Client: The target is the bacterial proteic killer suppression protein: MIKSFRDRRTAAIARGTPSRKLPRDIQRTALKKLRQLEAATNLDDLRIPPGNRLEALRGNREGQHSIRINSQWRICFRFHDGDAHDVEIVDYH

The starting binder is a nanobody: QLQLVESGGGLVQAGGSMRLSCAASRNIDDIIMGWHRQAPGKQRELVAKIYFDFAAIADSVKGRFTISRDNTKNTVYLQMNSLKVEDTAVYYCAARWLYGTPAYWGQGTQVTVSS

How do they sit together?

Consultant: Every structure and binding effect here is computed, not measured. Numbering runs sequentially along each chain, without an antibody scheme.

The binder's three recognition loops gather around a target helix. In CDR1, D30 forms a salt bridge with target R35, and I32 lies against target R35 and E38. In CDR2, K49 hydrogen-bonds to the backbone of target E38, while Y51, F52 and F54 supply aromatic packing. In CDR3, W97's backbone bonds to target R35, L98 meets target R15, and Y99 covers target I2, F5, A14 and R15.

Client: In the first round, is F to Y at binder position 54 harmful or helpful to the complex?

Consultant: Harmful, by prediction. F54 rests on target Q36, A39, A40, D45 and L46, but the variant has no reliable pose. An added hydroxyl may be awkward to bury in this particular arrangement. The starting design remains the parent sequence, the one each round builds on.

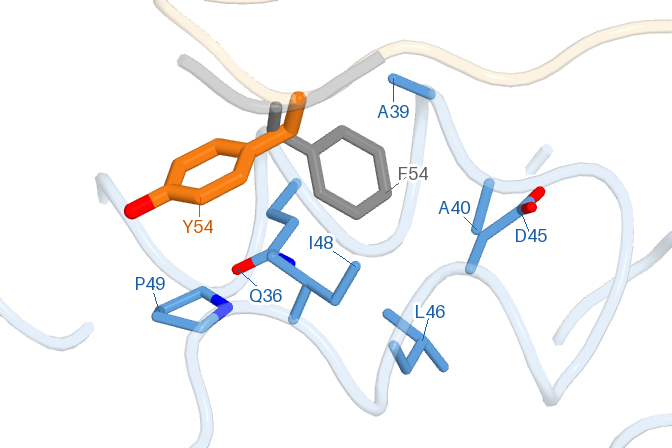
F to Y at position 54 is shown with the old side chain gray, the new orange, and target residues including Q36, A39 and D45 blue. These views use one predicted model apiece and draw its polar contacts as dashes; the discussion ignores those that don't recur across predictions.

Client: How would A to Y at position 56, I to H at 57 and Y to W at 99 change engagement?

Consultant: They weaken predicted engagement. Binder A56 sits against target T41, which I57 only grazes. Larger rings at 56 or 99 could crowd the interface, but the variant's placement is uncertain and no mutation is isolated.

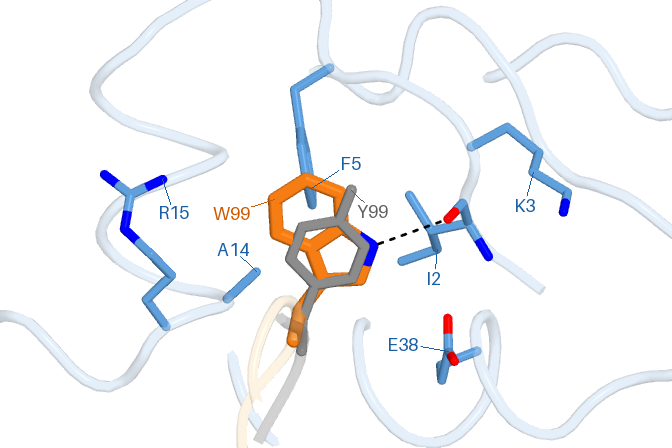
Y to W at position 99 appears beside target I2, F5, A14 and R15.

Client: What consequence does Y to L at position 51 have?

Consultant: Predicted binding becomes much weaker, with no dependable pose. Binder Y51 lies across target K32, R35 and Q36 and hydrogen-bonds to R35. Leucine has neither the hydroxyl nor the flat ring that probably suits those long side chains.

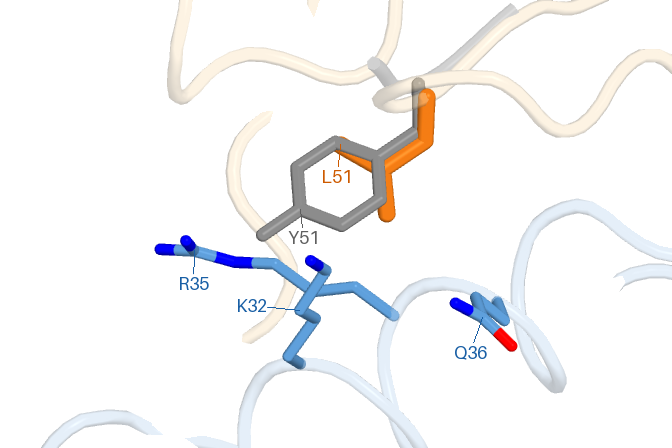
Y to L at position 51 is overlaid on the parent's pose near target K32, R35 and Q36.

Client: How does Y to L at position 51 fare alongside A to N at 56 and I to Y at 57?

Consultant: Far worse than the parent sequence, in the predictions. Again no clear pose emerges, so the changes near target T41 apparently cannot compensate for the missing tyrosine.

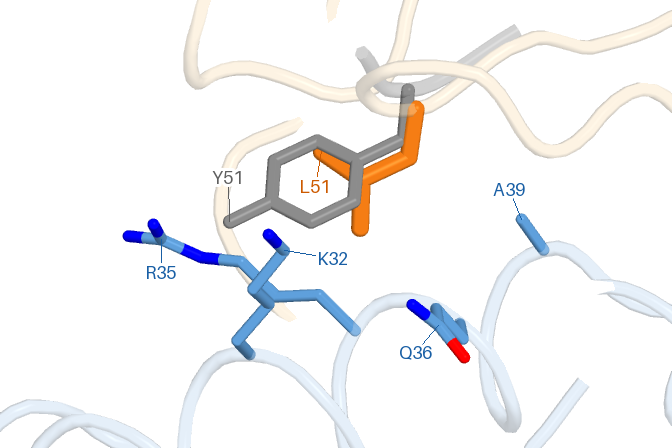
Y to L at position 51 is overlaid on the parent's pose beside target K32, R35, Q36 and A39.

Client: Explain what F to Y at position 54 with I to V at 57 does.

Consultant: It greatly impairs modelled binding and leaves the pose unsettled. The drop exceeds that with Y54 alone, which binder I57's faint contact with target T41 and N42 doesn't explain.

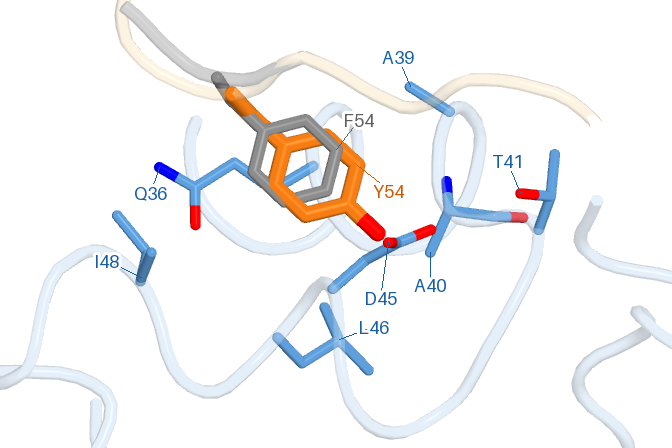
F to Y at position 54 is overlaid on the parent's pose near target Q36, A39 and D45.

Client: Do Y to F at position 51, A to I at 55 and A to S at 56 leave binding unchanged?

Consultant: No, predicted binding goes down. Phenylalanine keeps the ring but cannot make tyrosine's hydrogen bond to target R35. Added bulk near target D45 or polarity beside T41 could also matter, and there is no trustworthy pose to consult.

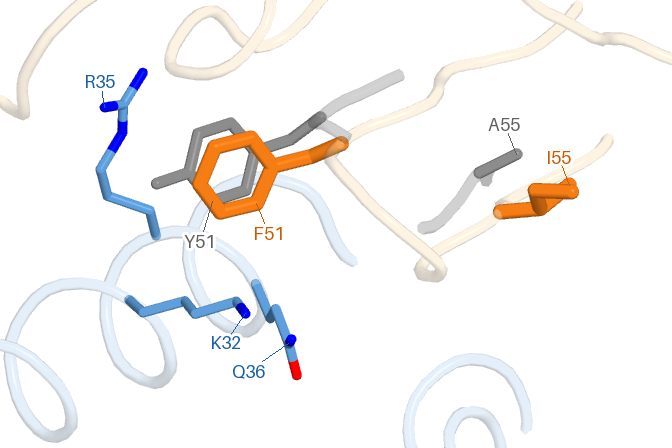
Y to F at position 51 and A to I at 55 appear with target K32, R35 and Q36.

Client: Are K to R at position 49, F to Y at 54 and Y to M at 99 harmful or helpful?

Consultant: Helpful, by prediction, and this becomes the parent sequence. Binder R49 keeps lysine's contacts, Y54 now meets target Q36 and P49, and I57 gains a backbone hydrogen bond to target T41. M99 leaves target I2, F5 and R15, keeps A14, and reaches L34, R35 and E38. Flexible methionine may fit the helix better, though the credit cannot be divided. Y54, unfavorable alone, is tolerated in this company.

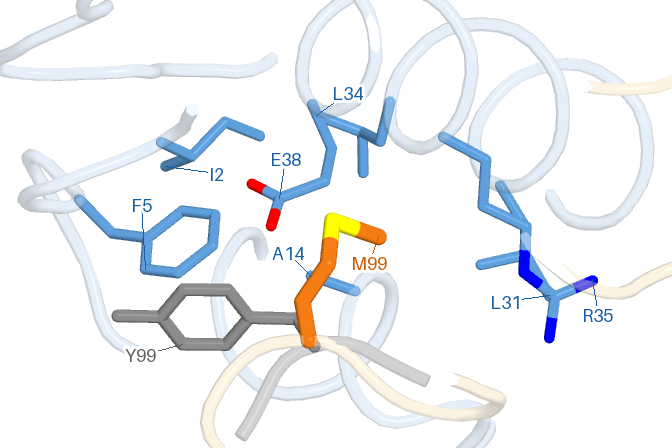
Y to M at position 99 is shown among target I2, F5, A14, L34 and E38.

Client: How would D to T at position 30 change engagement?

Consultant: It sharply weakens computed engagement, leaving no convincing pose. Neutral threonine cannot replace aspartate's salt bridge to target R35, suggesting that this charge pair is an anchor.

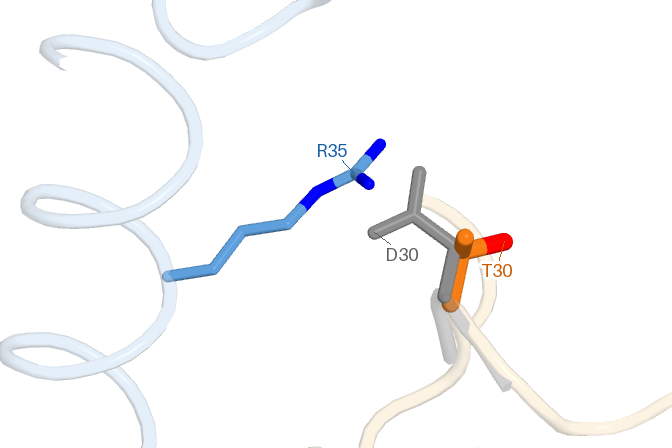
D to T at position 30 appears beside target R35.

Client: What follows from R to N at position 49 with F to Y at 52?

Consultant: Predicted binding becomes stronger, and both mutations carry forward. Binder N49 hydrogen-bonds to the target backbone at A39 instead of E38, while Y52 only brushes target K32, where F52 packed. These contacts don't explain the gain.

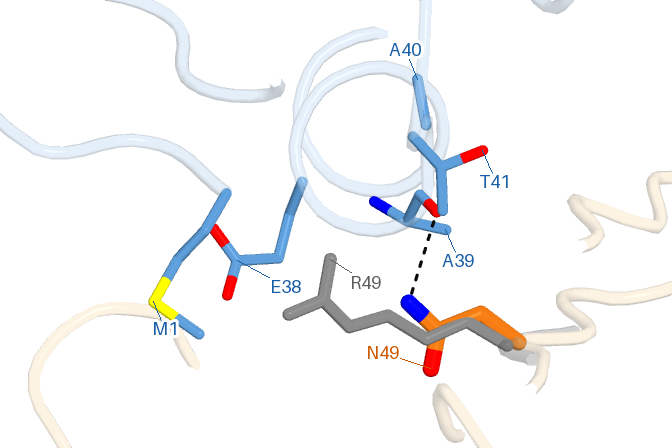
R to N at position 49 is shown near target E38, A39 and A40.

Client: How does N to R at position 49 with Y to I at 54 fare?

Consultant: Better in the predictions, making it the parent sequence. Binder R49 bonds to the backbone of both target E38 and A39. I54 keeps target Q36 and trades P49 for D45, while binder I57 loses its bond to target T41. Since the previous gain removed arginine, its value may depend on its neighbors.

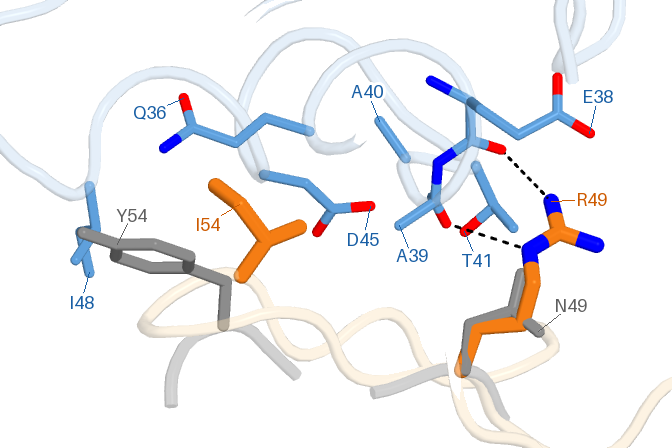
Y to I at position 54 and N to R at 49 appear with target Q36, E38, A39 and D45.

Client: Explain what R to D at position 49 and I to E at 57 do.

Consultant: They severely impair expected binding, and the pose becomes uncertain. Aspartate cannot donate arginine's hydrogen bonds to the target backbone. Binder I57 only skims target T41, but both new acids may be unwelcome near a surface bearing target E38 and D45.

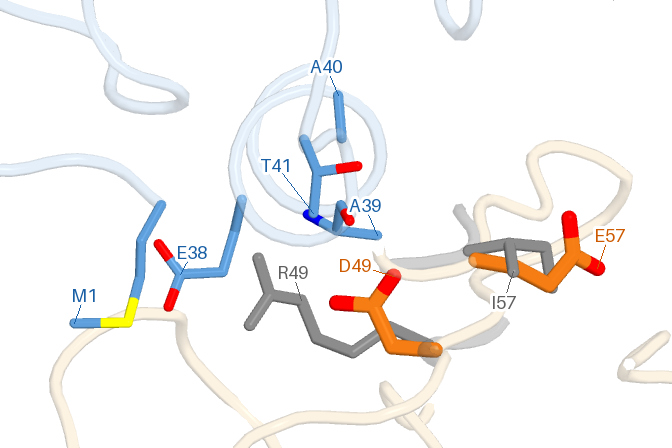
R to D at position 49 and I to E at 57 are overlaid on the parent's pose near target E38, A39 and T41.

Client: Does Y to R at position 52 leave binding unchanged?

Consultant: No, predicted binding goes up, and R52 joins the parent sequence. It lies against target K32, which tyrosine hardly reached, while binder I54 loses target D45. Neighboring positive charges ordinarily repel, so the contacts offer only a partial explanation.

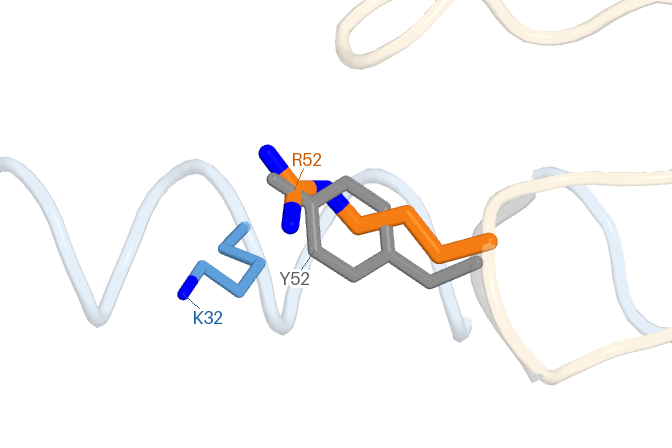
Y to R at position 52 appears beside target K32.

Client: Is R to F at position 52 harmful or helpful?

Consultant: Harmful, as modelled. Phenylalanine finds no lasting target contact here, so the packing against target K32 disappears, though that need not be the cause.

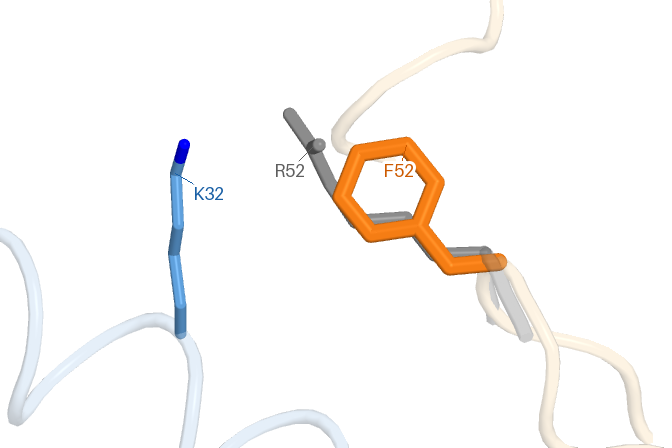
R to F at position 52 is shown with target K32.

Client: How would D to T at position 53, I to K at 54 and M to Q at 99 change engagement?

Consultant: They greatly weaken predicted engagement, with no reliable pose. Binder D53 is peripheral, but I54 rests on target Q36 and M99 on target A14, L34 and E38. Making those hydrophobic side chains charged or polar plausibly spoils their packing.

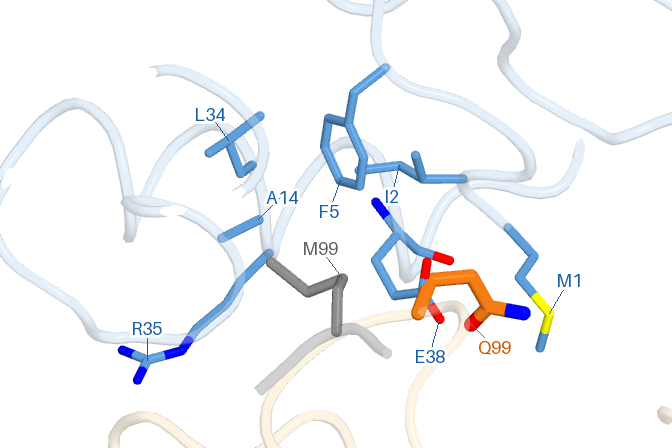
M to Q at position 99 is overlaid on the parent's pose near target A14, L34 and E38.

Client: What consequence do R to K at position 49 and M to F at 99 have?

Consultant: Computed binding becomes much weaker. The parent's R49 bonds to the backbone of target E38, A39 and A40; lysine keeps only the E38 bond. F99 retains a backbone bond with target A14 but swaps L34 and E38 for I2 and F5. Binder I32 and A56 also lose target A39 and A40, respectively. Either mutation could loosen the hold on the helix.

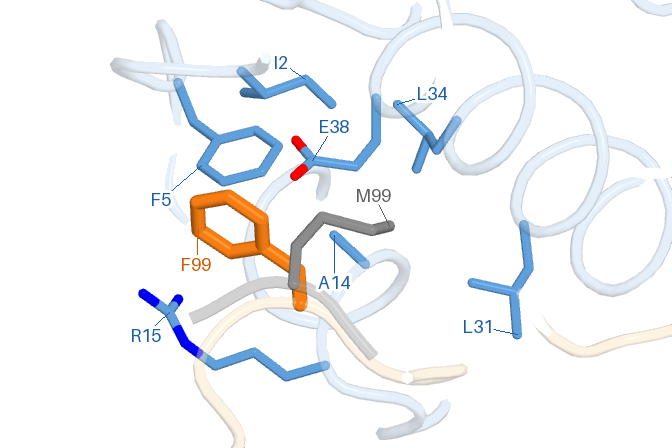
M to F at position 99 appears among target I2, F5, A14, L34 and E38.

Client: How does R to W at position 52 with I to L at 57 fare?

Consultant: About equally, by prediction, so the parent sequence stays. Binder W52 loses target K32, but L57 gains a backbone bond to target T41, and I54 picks up target A39 and D45. These changes may cancel.

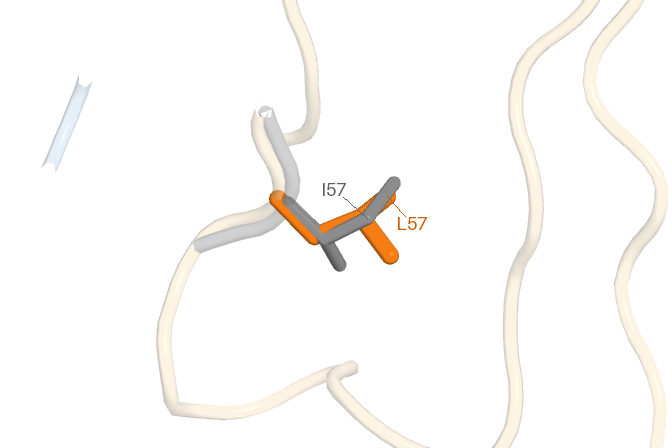
I to L at position 57 is shown with no target residue close enough to draw.

Client: Explain what A to K at position 55, R to K at 96 and M to V at 99 do.

Consultant: They leave predicted binding about unchanged and aren't kept. Binder position 55 still only grazes target D45, and K96 preserves arginine's salt bridge to target E38. V99 keeps methionine's contacts and adds target I2, while binder R49 loses its bonds to target E38 and A40.

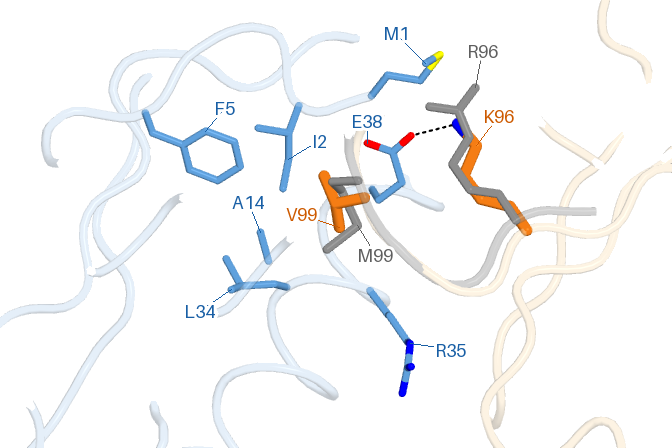
M to V at position 99 and R to K at 96 appear with target I2, A14, L34 and E38.

Client: Which design is best overall?

Consultant: The one from round twelve, predicted to be far better than the start. It carries K to R at position 49, F to R at 52, F to I at 54 and Y to M at 99: QLQLVESGGGLVQAGGSMRLSCAASRNIDDIIMGWHRQAPGKQRELVARIYRDIAAIADSVKGRFTISRDNTKNTVYLQMNSLKVEDTAVYYCAARWLMGTPAYWGQGTQVTVSS

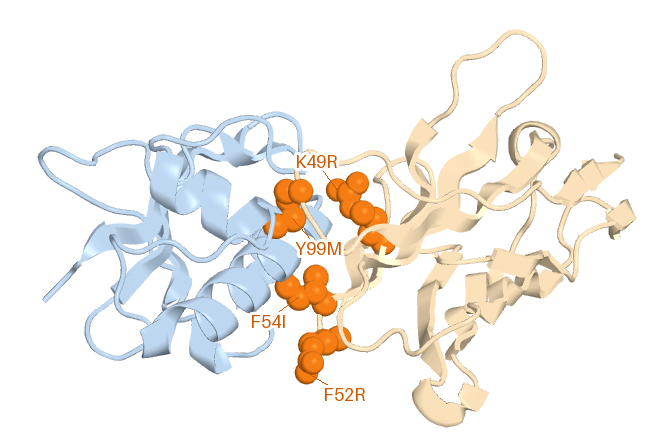
The final complex shows the target pale blue and the binder pale orange, with side chains that differ from the start as orange spheres.

Client: What does this target want from a binder?

Consultant: The predictions favor a close hold on the helix around target R35, most clearly through aspartate at binder position 30 and tyrosine at 51, with I32 and the W97 backbone alongside. They favor a hydrogen-bond donor at 49 facing the target backbone, and arginine over phenylalanine or tyrosine at 52. Combined mutations suggest, less firmly, isoleucine at 54 and a nonaromatic hydrophobe, methionine or valine, at 99. Either arginine or lysine at 96 pairs with target E38.

They disfavor removing the charge at 30 or the ring at 51. Combinations that put acids at 49 and 57, replace alanine at 56, or bring glutamine or an aromatic ring to 99 also fare poorly.